# Mutating a nanobody against a PTS EIIB type-3 domain-containing protein

The starting design was a 117-residue nanobody (VHH) modelled against a PTS EIIB type-3 domain-containing protein. All structures and binding outcomes described here were computed, and none was measured.

Target sequence: MKKIYLFCSAGMSTSMLAQEMQNVADAHGLPLEVKAYSHSKIGDIVEQLHPDCILLGPQVKYLYEETNRRFKETAPVAVIDASDYGMMNGEKVLKTAIKLIKSFKK

Starting nanobody: QVQLQESGGGLVQAGGSLRLSCAASGSDIDDYRMGWYRQAPGKQRELVAVIFLDATKYADSVKGRFTISRDNAKNTVYLQMDSLRPEDTAVYYCNALDFFGGLEEYWGQGTQVTVSS

Computed backbone of the complex, before any changes:
């Protein structure tokens, strides 16, 4: 099971996006787990659960450099496109995450 | 476009083992979600196992007995079936899903597996 975890300050909207991504994965039989967490838990969640992809909500874009510096050797880190986030485009965000996982060499 | 050819089906006694192969041509299987489905007489086709990004998922009815694997060098997916039961009798189909190319699904012809008591 590949783990794609979203981190944001806006719990309801991020949880809805994560659920939409999970719905897309389930509809196509993809062995993926998509969950949303508070951005304050990035360190704990990444160190304990070892996600295969770390996605930051647009509201916490300022955390990208530190999060990437800390975890880039274990998983790809990216900021969710603000348009995709606002439109709840779960399919597009999921495809982006899968591309990041596939191209990740470390 | 990917073409899929299953092999390895047949008649086997309950408790026995069988290995199905799915040879792919036209595209690399590494770019697809690869899977095995089965359809017993009078039933709907059901998912058995999938492999994508080296992650796997199994139907509850086959967990611990069946193993999906792939060999990218041979462009082939396998289904190792152990501890076979009469209820595993079905036509088994190889499936490839192109998640990035418009969600196209490609199917093999199917191979019959018959498990006798």
């Amino acid at each position: 099971m590949k783990k794609i975890y979203l981190f944001c300050s806006a719990g309801m909207s991020t949880s809805m996006l994560a659920q939409e991504m999970q719905n897309v994965a389930d509809a196509h039989g993809l062995p993926l787990e998509v969950k949303a967490y508070s951005h304050s838990k990035i360190g704990d969640i990444v160190e304990q659960l070892h996600p295969d992809c770390i996605l930051l909500g647009p509201q916490v874009k300022y955390l990208y450099e530190e999060t990437n510096r800390r975890f880039k050797e274990t998983a790809p880190v990216a900021v969710i496109d603000a348009s995709d986030y606002g439109m709840m485009n779960g399919e597009k965000v999921l495809k982006t995450a899968i591309k990041l996982i596939k191209s990740f060499k470390k | 476009q990917v073409q899929l050819q299953e092999s390895g089906g047949g008649l086997v006694q309950a408790g026995g083992s069988l290995r199905l192969s799915c040879a792919a041509s036209g595209s690399d299987i590494d770019d697809y979600r690869m899977g095995w489905y089965r359809q017993a007489p009078g039933k709907q086709r059901e998912l058995v196992a999938v492999i994508f990004l080296d992650a796997t998922k199994y139907a509850d009815s086959v967990k611990g007995r069946f193993t999906i694997s792939r060999d990218n060098a041979k462009n082939t997916v396998y289904l190792q079936m152990d501890s076979l039961r009469p209820e595993d009798t079905a036509v088994y189909y190889c499936n490839a899903l192109d998640f990035f190319g418009g969600l196209e699904e490609y199917w093999g012809q199917g191979t019959q597996v018959t498990v006798s008591s």

Residues are numbered sequentially along each chain, not by an antibody scheme.

The nanobody's three binding loops, CDR1 to CDR3, covered a nonpolar patch bordered by lysines. In CDR3, F99 lay against target V24, H28, L30, L94, K95 and I98, while F100 met target K95, I98 and K99. L97 and L103 both rested on target H28. In CDR2, F52, L53 and A55 spanned the target's N terminus, its L30 and P31 loop, and the helix bearing I98. In CDR1, R33 hydrogen-bonded to the backbone of target H28, and D31 formed a salt bridge with target K102.

## 1. K to M at position 57

Predicted affinity rose with this CDR2 mutation. Lysine had only grazed target P31, whereas methionine packed against both G29 and P31. A flexible, uncharged side chain probably suited this nonpolar loop better. Binder D30 also gained a backbone hydrogen bond to target K102. The variant became the current lead.

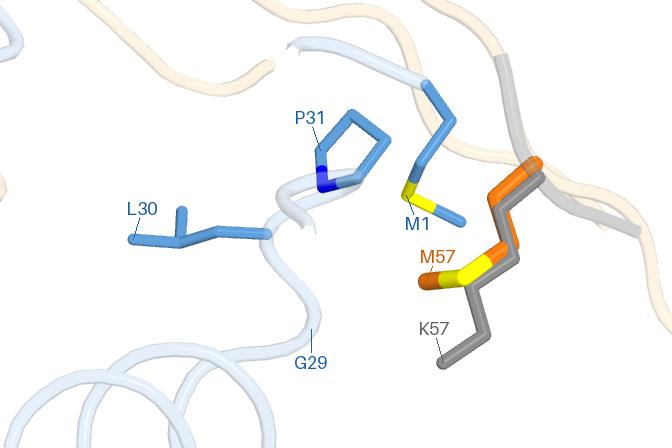
K to M at position 57, with the old side chain in gray, the new one in orange and target M1, G29, L30 and P31 in blue. Only one of the repeated predictions is pictured each time, with dashes for its possible hydrogen bonds; only those that persist from model to model count as bonds in the text.

## 2. M to N at position 57

With asparagine, predicted affinity was lower than for the current lead. Methionine's packing on target G29 and P31 dwindled to a marginal contact with P31, suggesting that this site rewarded nonpolar reach. M57 was retained.

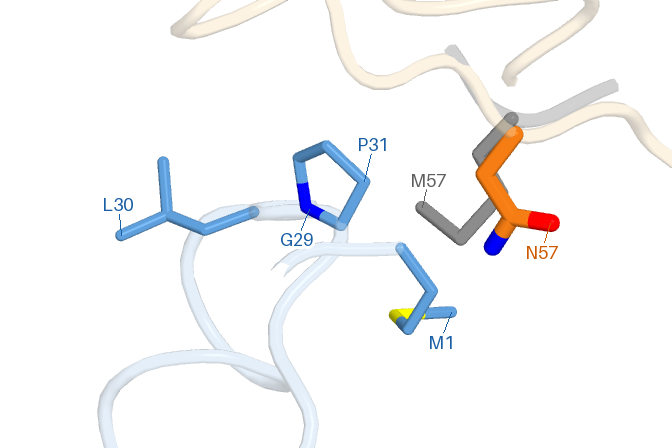
M to N at position 57, beside target M1, G29, L30 and P31.

## 3. D to N at position 31

This CDR1 mutation left predicted affinity about the same. The salt bridge with target K102 became a hydrogen bond, so a neutral polar partner appeared sufficient. The current lead kept D31.

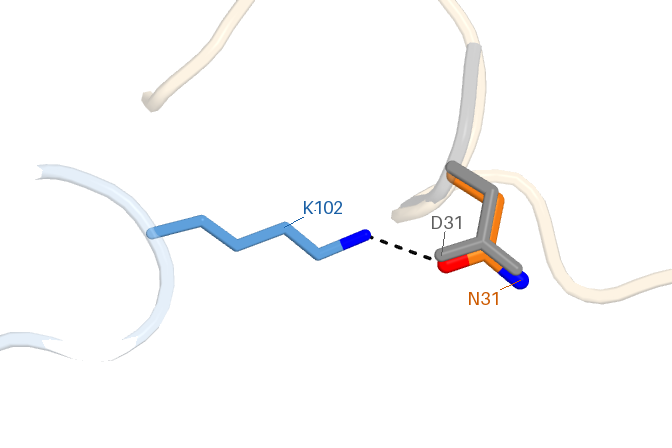
D to N at position 31, with target K102.

## 4. R to Q at position 33 and G to E at position 101

Predicted affinity fell sharply. Glutamine preserved arginine's hydrogen bond to the target H28 backbone and its packing on target L30. In CDR3, glycine had brushed target K95, while glutamate found no stable partner. Binder D30 lost its backbone hydrogen bond to target K102. These modest changes did not explain so large a drop, and neither mutation could be blamed alone. Both were discarded.

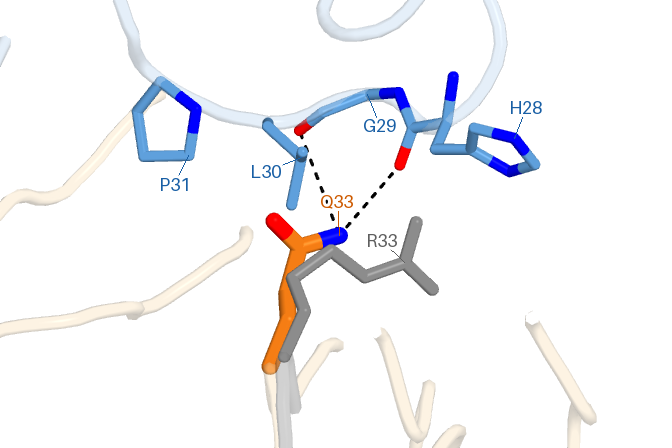
R to Q at position 33, near target H28, G29, L30 and P31.

## 5. R to E at position 33

Glutamate gave a much lower predicted affinity and was not kept. It still packed on target L30, but the hydrogen bond to the target H28 backbone disappeared. Unlike arginine, a carboxylate cannot donate to a backbone carbonyl, which may explain the loss. Binder F99 also lost contact with target H28, as did F100 with target K95.

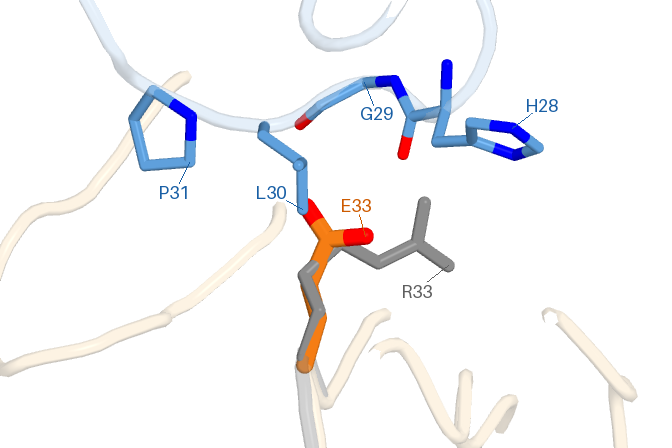
R to E at position 33, near target H28, G29, L30 and P31.

## 6. L to I at position 53 and L to T at position 97

This variant was far inferior by the score. L53 had packed on target K2, I98 and I101 and made a backbone hydrogen bond to K2, but isoleucine merely skimmed I98. Threonine gave up L97's contact with target H28. Binder M57 also left target G29, and a new salt bridge from D54 to target K2 did not compensate. Either mutation could have been responsible, and both leucines stayed.

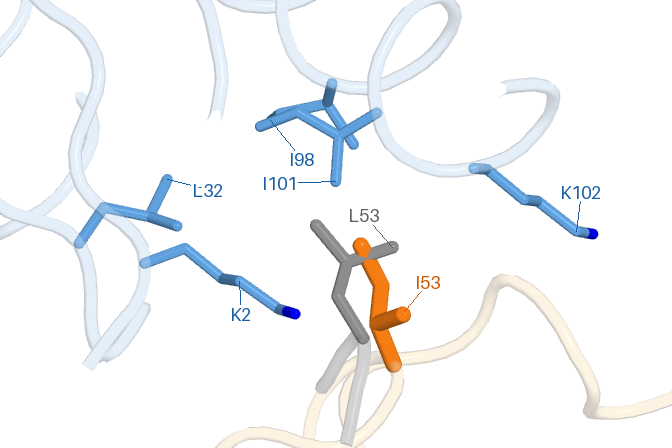
L to I at position 53, among target K2, L32, I98, I101 and K102.

## 7. F to Q at position 99

Predicted affinity decreased greatly. Phenylalanine had fitted among target V24, H28, L30, L94, K95 and I98. With glutamine, the binding arrangement was too uncertain for contacts to be assigned. A polar amide was presumably a poor replacement for a ring in this largely hydrophobic site, and F99 remained.

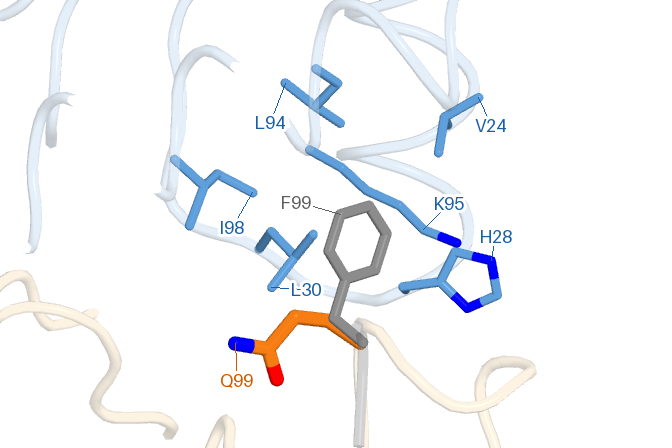
F to Q at position 99, with target V24, H28, L30, L94, K95 and I98.

## 8. L to S at position 53

With serine, predicted affinity fell steeply. Leucine's packing and backbone hydrogen bond gave way to glancing contacts with target K2, I98 and K102. Binder D30 gained a salt bridge to target K102, while F99 lost its packing on target H28. Serine was probably too small and polar for the site, and the lead was unchanged.

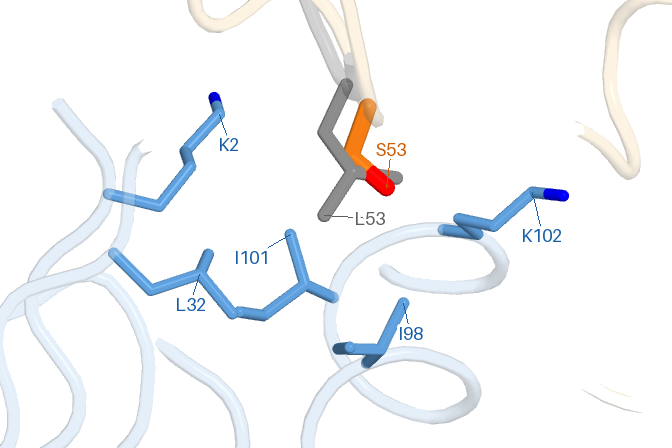
L to S at position 53, among target K2, L32, I98, I101 and K102.

## 9. F to Y at position 52 and E to H at position 105

Predicted affinity increased, and both mutations entered the current lead. Tyrosine covered target L30, P31 and I98 just as phenylalanine had, and neither residue at CDR3 position 105 engaged the target consistently. Binder V50 gained packing on target P31, while D30 lost its backbone hydrogen bond to target K102. This variant alone could not show which mutation helped.

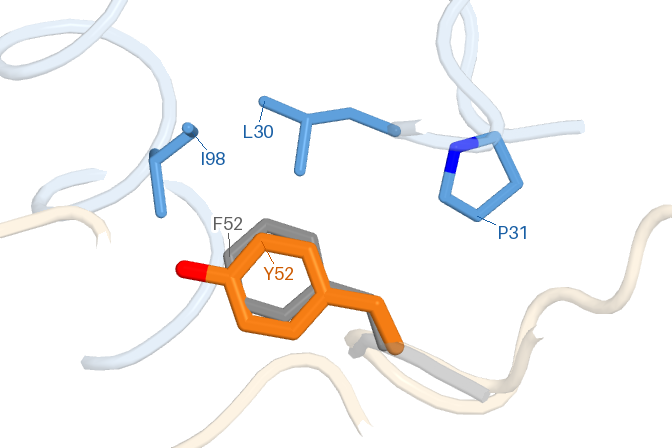
F to Y at position 52, beside target L30, P31 and I98.

## 10. R to L at position 33

Predicted affinity was far lower than for the new lead. Leucine preserved packing on target L30, but its side chain could not hydrogen-bond to the target H28 backbone. Binder V50 and M57 also lost packing on target P31 and G29, respectively. Nonpolar contact alone seemed insufficient here, and R33 stayed.

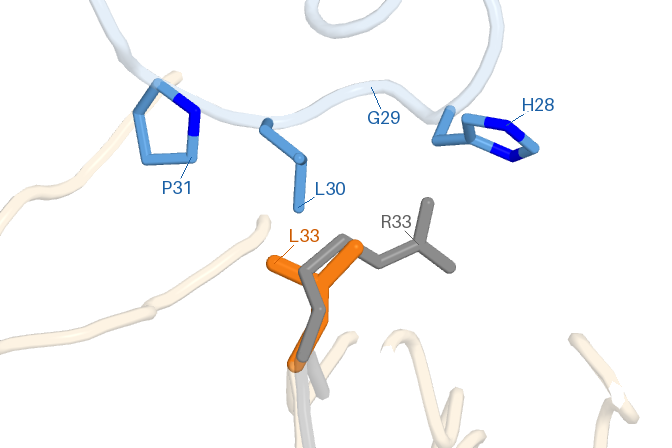
R to L at position 33, near target H28, G29, L30 and P31.

## 11. V to F at position 50

A large decrease in predicted affinity followed this CDR2 mutation. Valine had rested on target P31, whereas phenylalanine lay against G29. The ring may have been too bulky beside this loop, although the contacts did not establish that. Valine was kept.

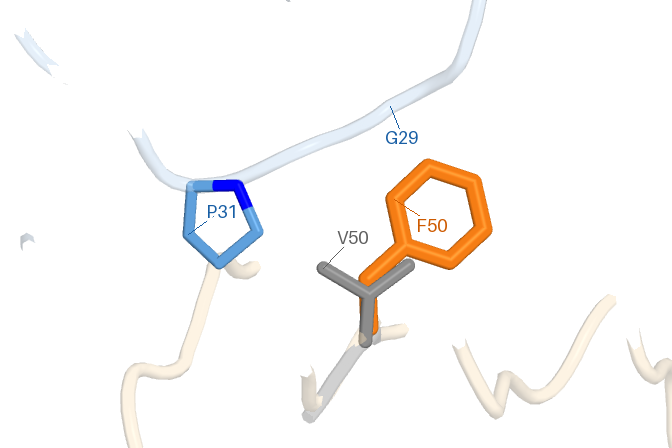
V to F at position 50, beside target G29 and P31.

## 12. Y to F at position 52

Predicted affinity fell on returning to phenylalanine. Because binder H105 remained, this variant isolated position 52 and showed that tyrosine contributed in its own right. Both rings packed on target L30, P31 and I98, so the contacts left the hydroxyl's advantage unexplained. Y52 was retained.

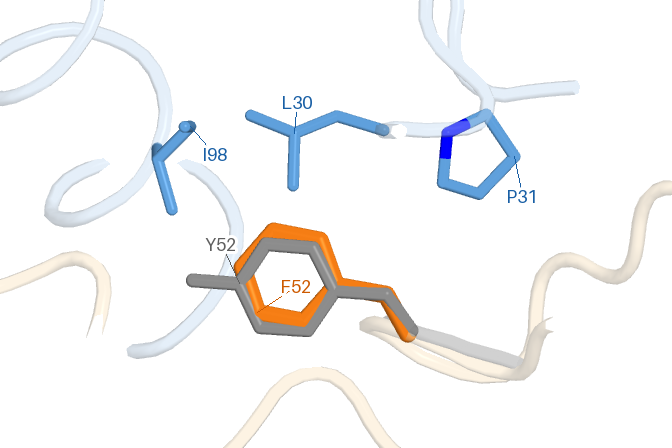
Y to F at position 52, beside target L30, P31 and I98.

## 13. D to S at position 28

Predicted affinity was essentially unchanged. Neither side chain at this CDR1 position made a lasting contact with the target, consistent with the neutral result. The mutation was not carried forward.

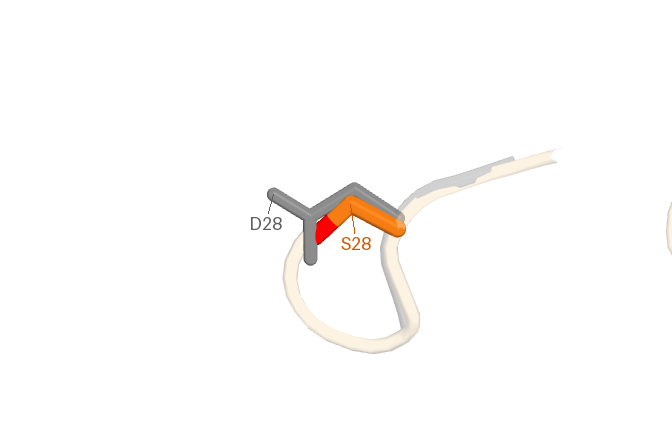
D to S at position 28, with no target residue close enough to be drawn.

## 14. L to F at position 53 and T to S at position 56

The pair was far inferior by the score and was dropped. Phenylalanine kept leucine's packing on target K2, I98 and K102 but lost the backbone hydrogen bond to K2, which instead formed a salt bridge with binder D54. Position 56 remained at the fringe of target M1 and P31. The larger ring may have displaced the CDR2 backbone, though its effect was not isolated.

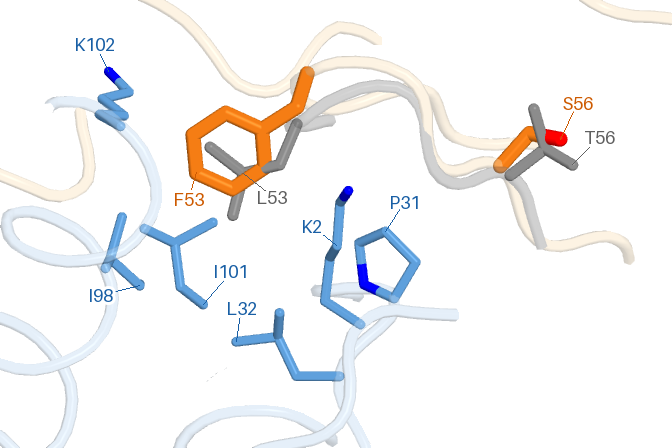
L to F at position 53 and T to S at position 56, with target K2, P31, L32, I98, I101 and K102.

## 15. V to Y at position 50 and L to Q at position 97

Predicted affinity fell by a wide margin. Tyrosine retained valine's contact with target P31 and added packing and a hydrogen bond at the G29 backbone. Glutamine, unlike leucine, scarcely reached target H28. Binder R33 shifted its hydrogen bond from target H28 to G29 and left L30, while M57 lost its packing on target G29. The new contacts apparently did not repay those lost, and neither mutation was adopted.

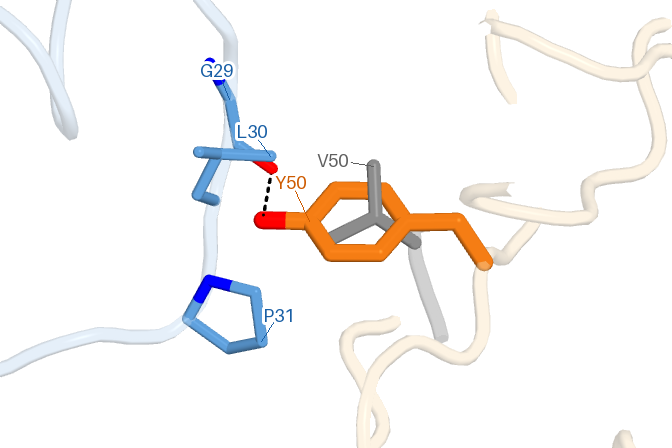
V to Y at position 50, beside target G29, L30 and P31.

## 16. L to G at position 103

Predicted affinity was higher, making this CDR3 variant the current lead. Leucine had packed on target H28, which glycine hardly met. Binder V50 lost its packing on target P31, while D30 regained its backbone hydrogen bond to target K102. The contacts offered no clear explanation, but removing the side chain may have let the loop settle more comfortably.

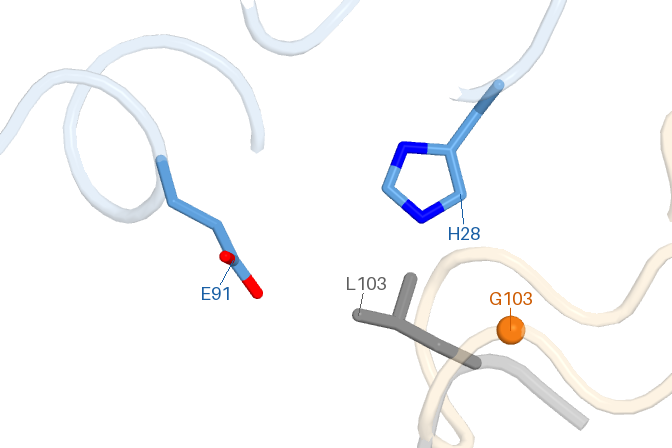
L to G at position 103, with target H28 and E91.

## 17. G to N at position 101

Asparagine made no appreciable difference to predicted affinity. Like glycine, it had no persistent partner on the target. The current lead kept G101.

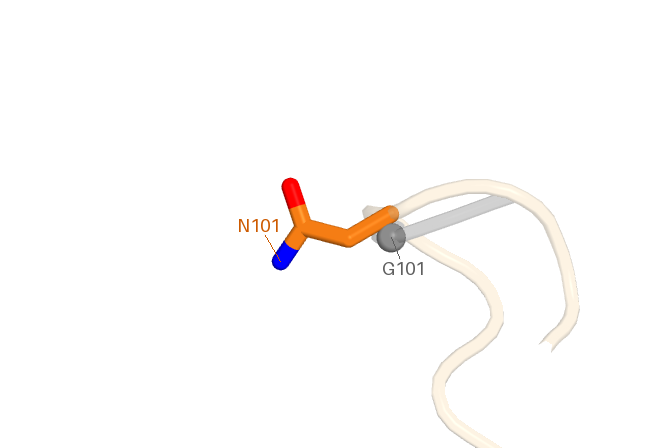
G to N at position 101, with no target residue near enough to be shown.

## 18. V to F at position 50 and F to Q at position 100

Predicted affinity decreased. F50 packed on target G29, where valine had made only light contact. Q100 kept the ring's contacts with target K95 and K99 and hydrogen-bonded to the K95 backbone, but lost I98. Binder G101 gained a backbone hydrogen bond to target K95, whereas D30 lost its bond to target K102 and L53 withdrew from target I101 and K102. Since F50 alone had been unfavorable in an earlier lead, glutamine's own effect remained uncertain. Neither mutation was kept.

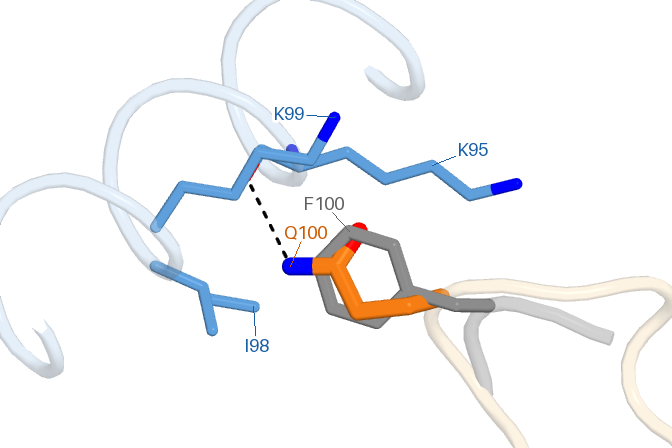
F to Q at position 100, beside target K95, I98 and K99.

## 19. R to F at position 33

Predicted affinity was much lower with phenylalanine. The ring packed on target L30, P31 and I98 but lacked arginine's hydrogen bond to the target H28 backbone. It seemed to compete with binder Y52, which lost target L30 and P31. Binder L53 also lost its backbone hydrogen bond to target K2, although D54 gained a salt bridge there. R33 was retained.

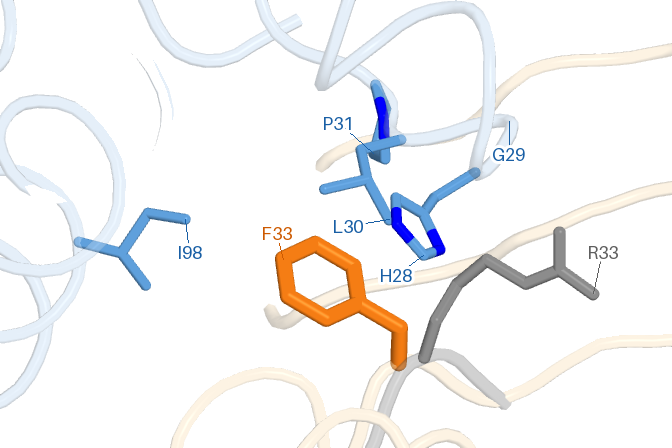
R to F at position 33, near target H28, G29, L30, P31 and I98.

## The final design

Variant 16 was the best overall, with a predicted affinity far higher than that of the starting design. It carried F to Y at position 52, K to M at position 57, L to G at position 103 and E to H at position 105.

Final nanobody: QVQLQESGGGLVQAGGSLRLSCAASGSDIDDYRMGWYRQAPGKQRELVAVIYLDATMYADSVKGRFTISRDNAKNTVYLQMDSLRPEDTAVYYCNALDFFGGGEHYWGQGTQVTVSS

Its interface was predicted with confidence and preserved the original hydrophobic core. Binder M57 lay against target M1, G29 and P31, while D30 and D54 formed salt bridges with target K106 and K105, respectively.

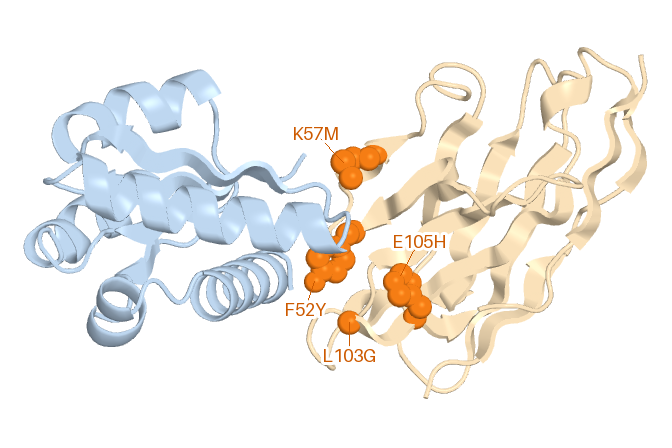
The final complex, with the target in pale blue, the binder in pale orange and the side chains that differ from the start as orange spheres.

## What this target wants from a binder

The predictions favored nonpolar coverage of target L30, P31 and I98 and the adjoining helical surface. On the binder, this meant phenylalanine at 99, tyrosine at 52, methionine at 57 and leucine at 53, with its backbone hydrogen bond to target K2. L97 and F100 added packing, although neither was mutated alone. Arginine was favored at 33, where it combined packing with a hydrogen bond to the target backbone. At the rim, aspartates paired with target lysines, but asparagine served about as well at 31. Glycine was preferred to leucine at 103, and the value of H105 remained unresolved.

The predictions argued against aromatic bulk at binder position 50, polar replacements at 53 or 99, and acidic or purely hydrophobic side chains at 33. They did not reward a new salt bridge or hydrogen bond gained while the core contacts were disturbed.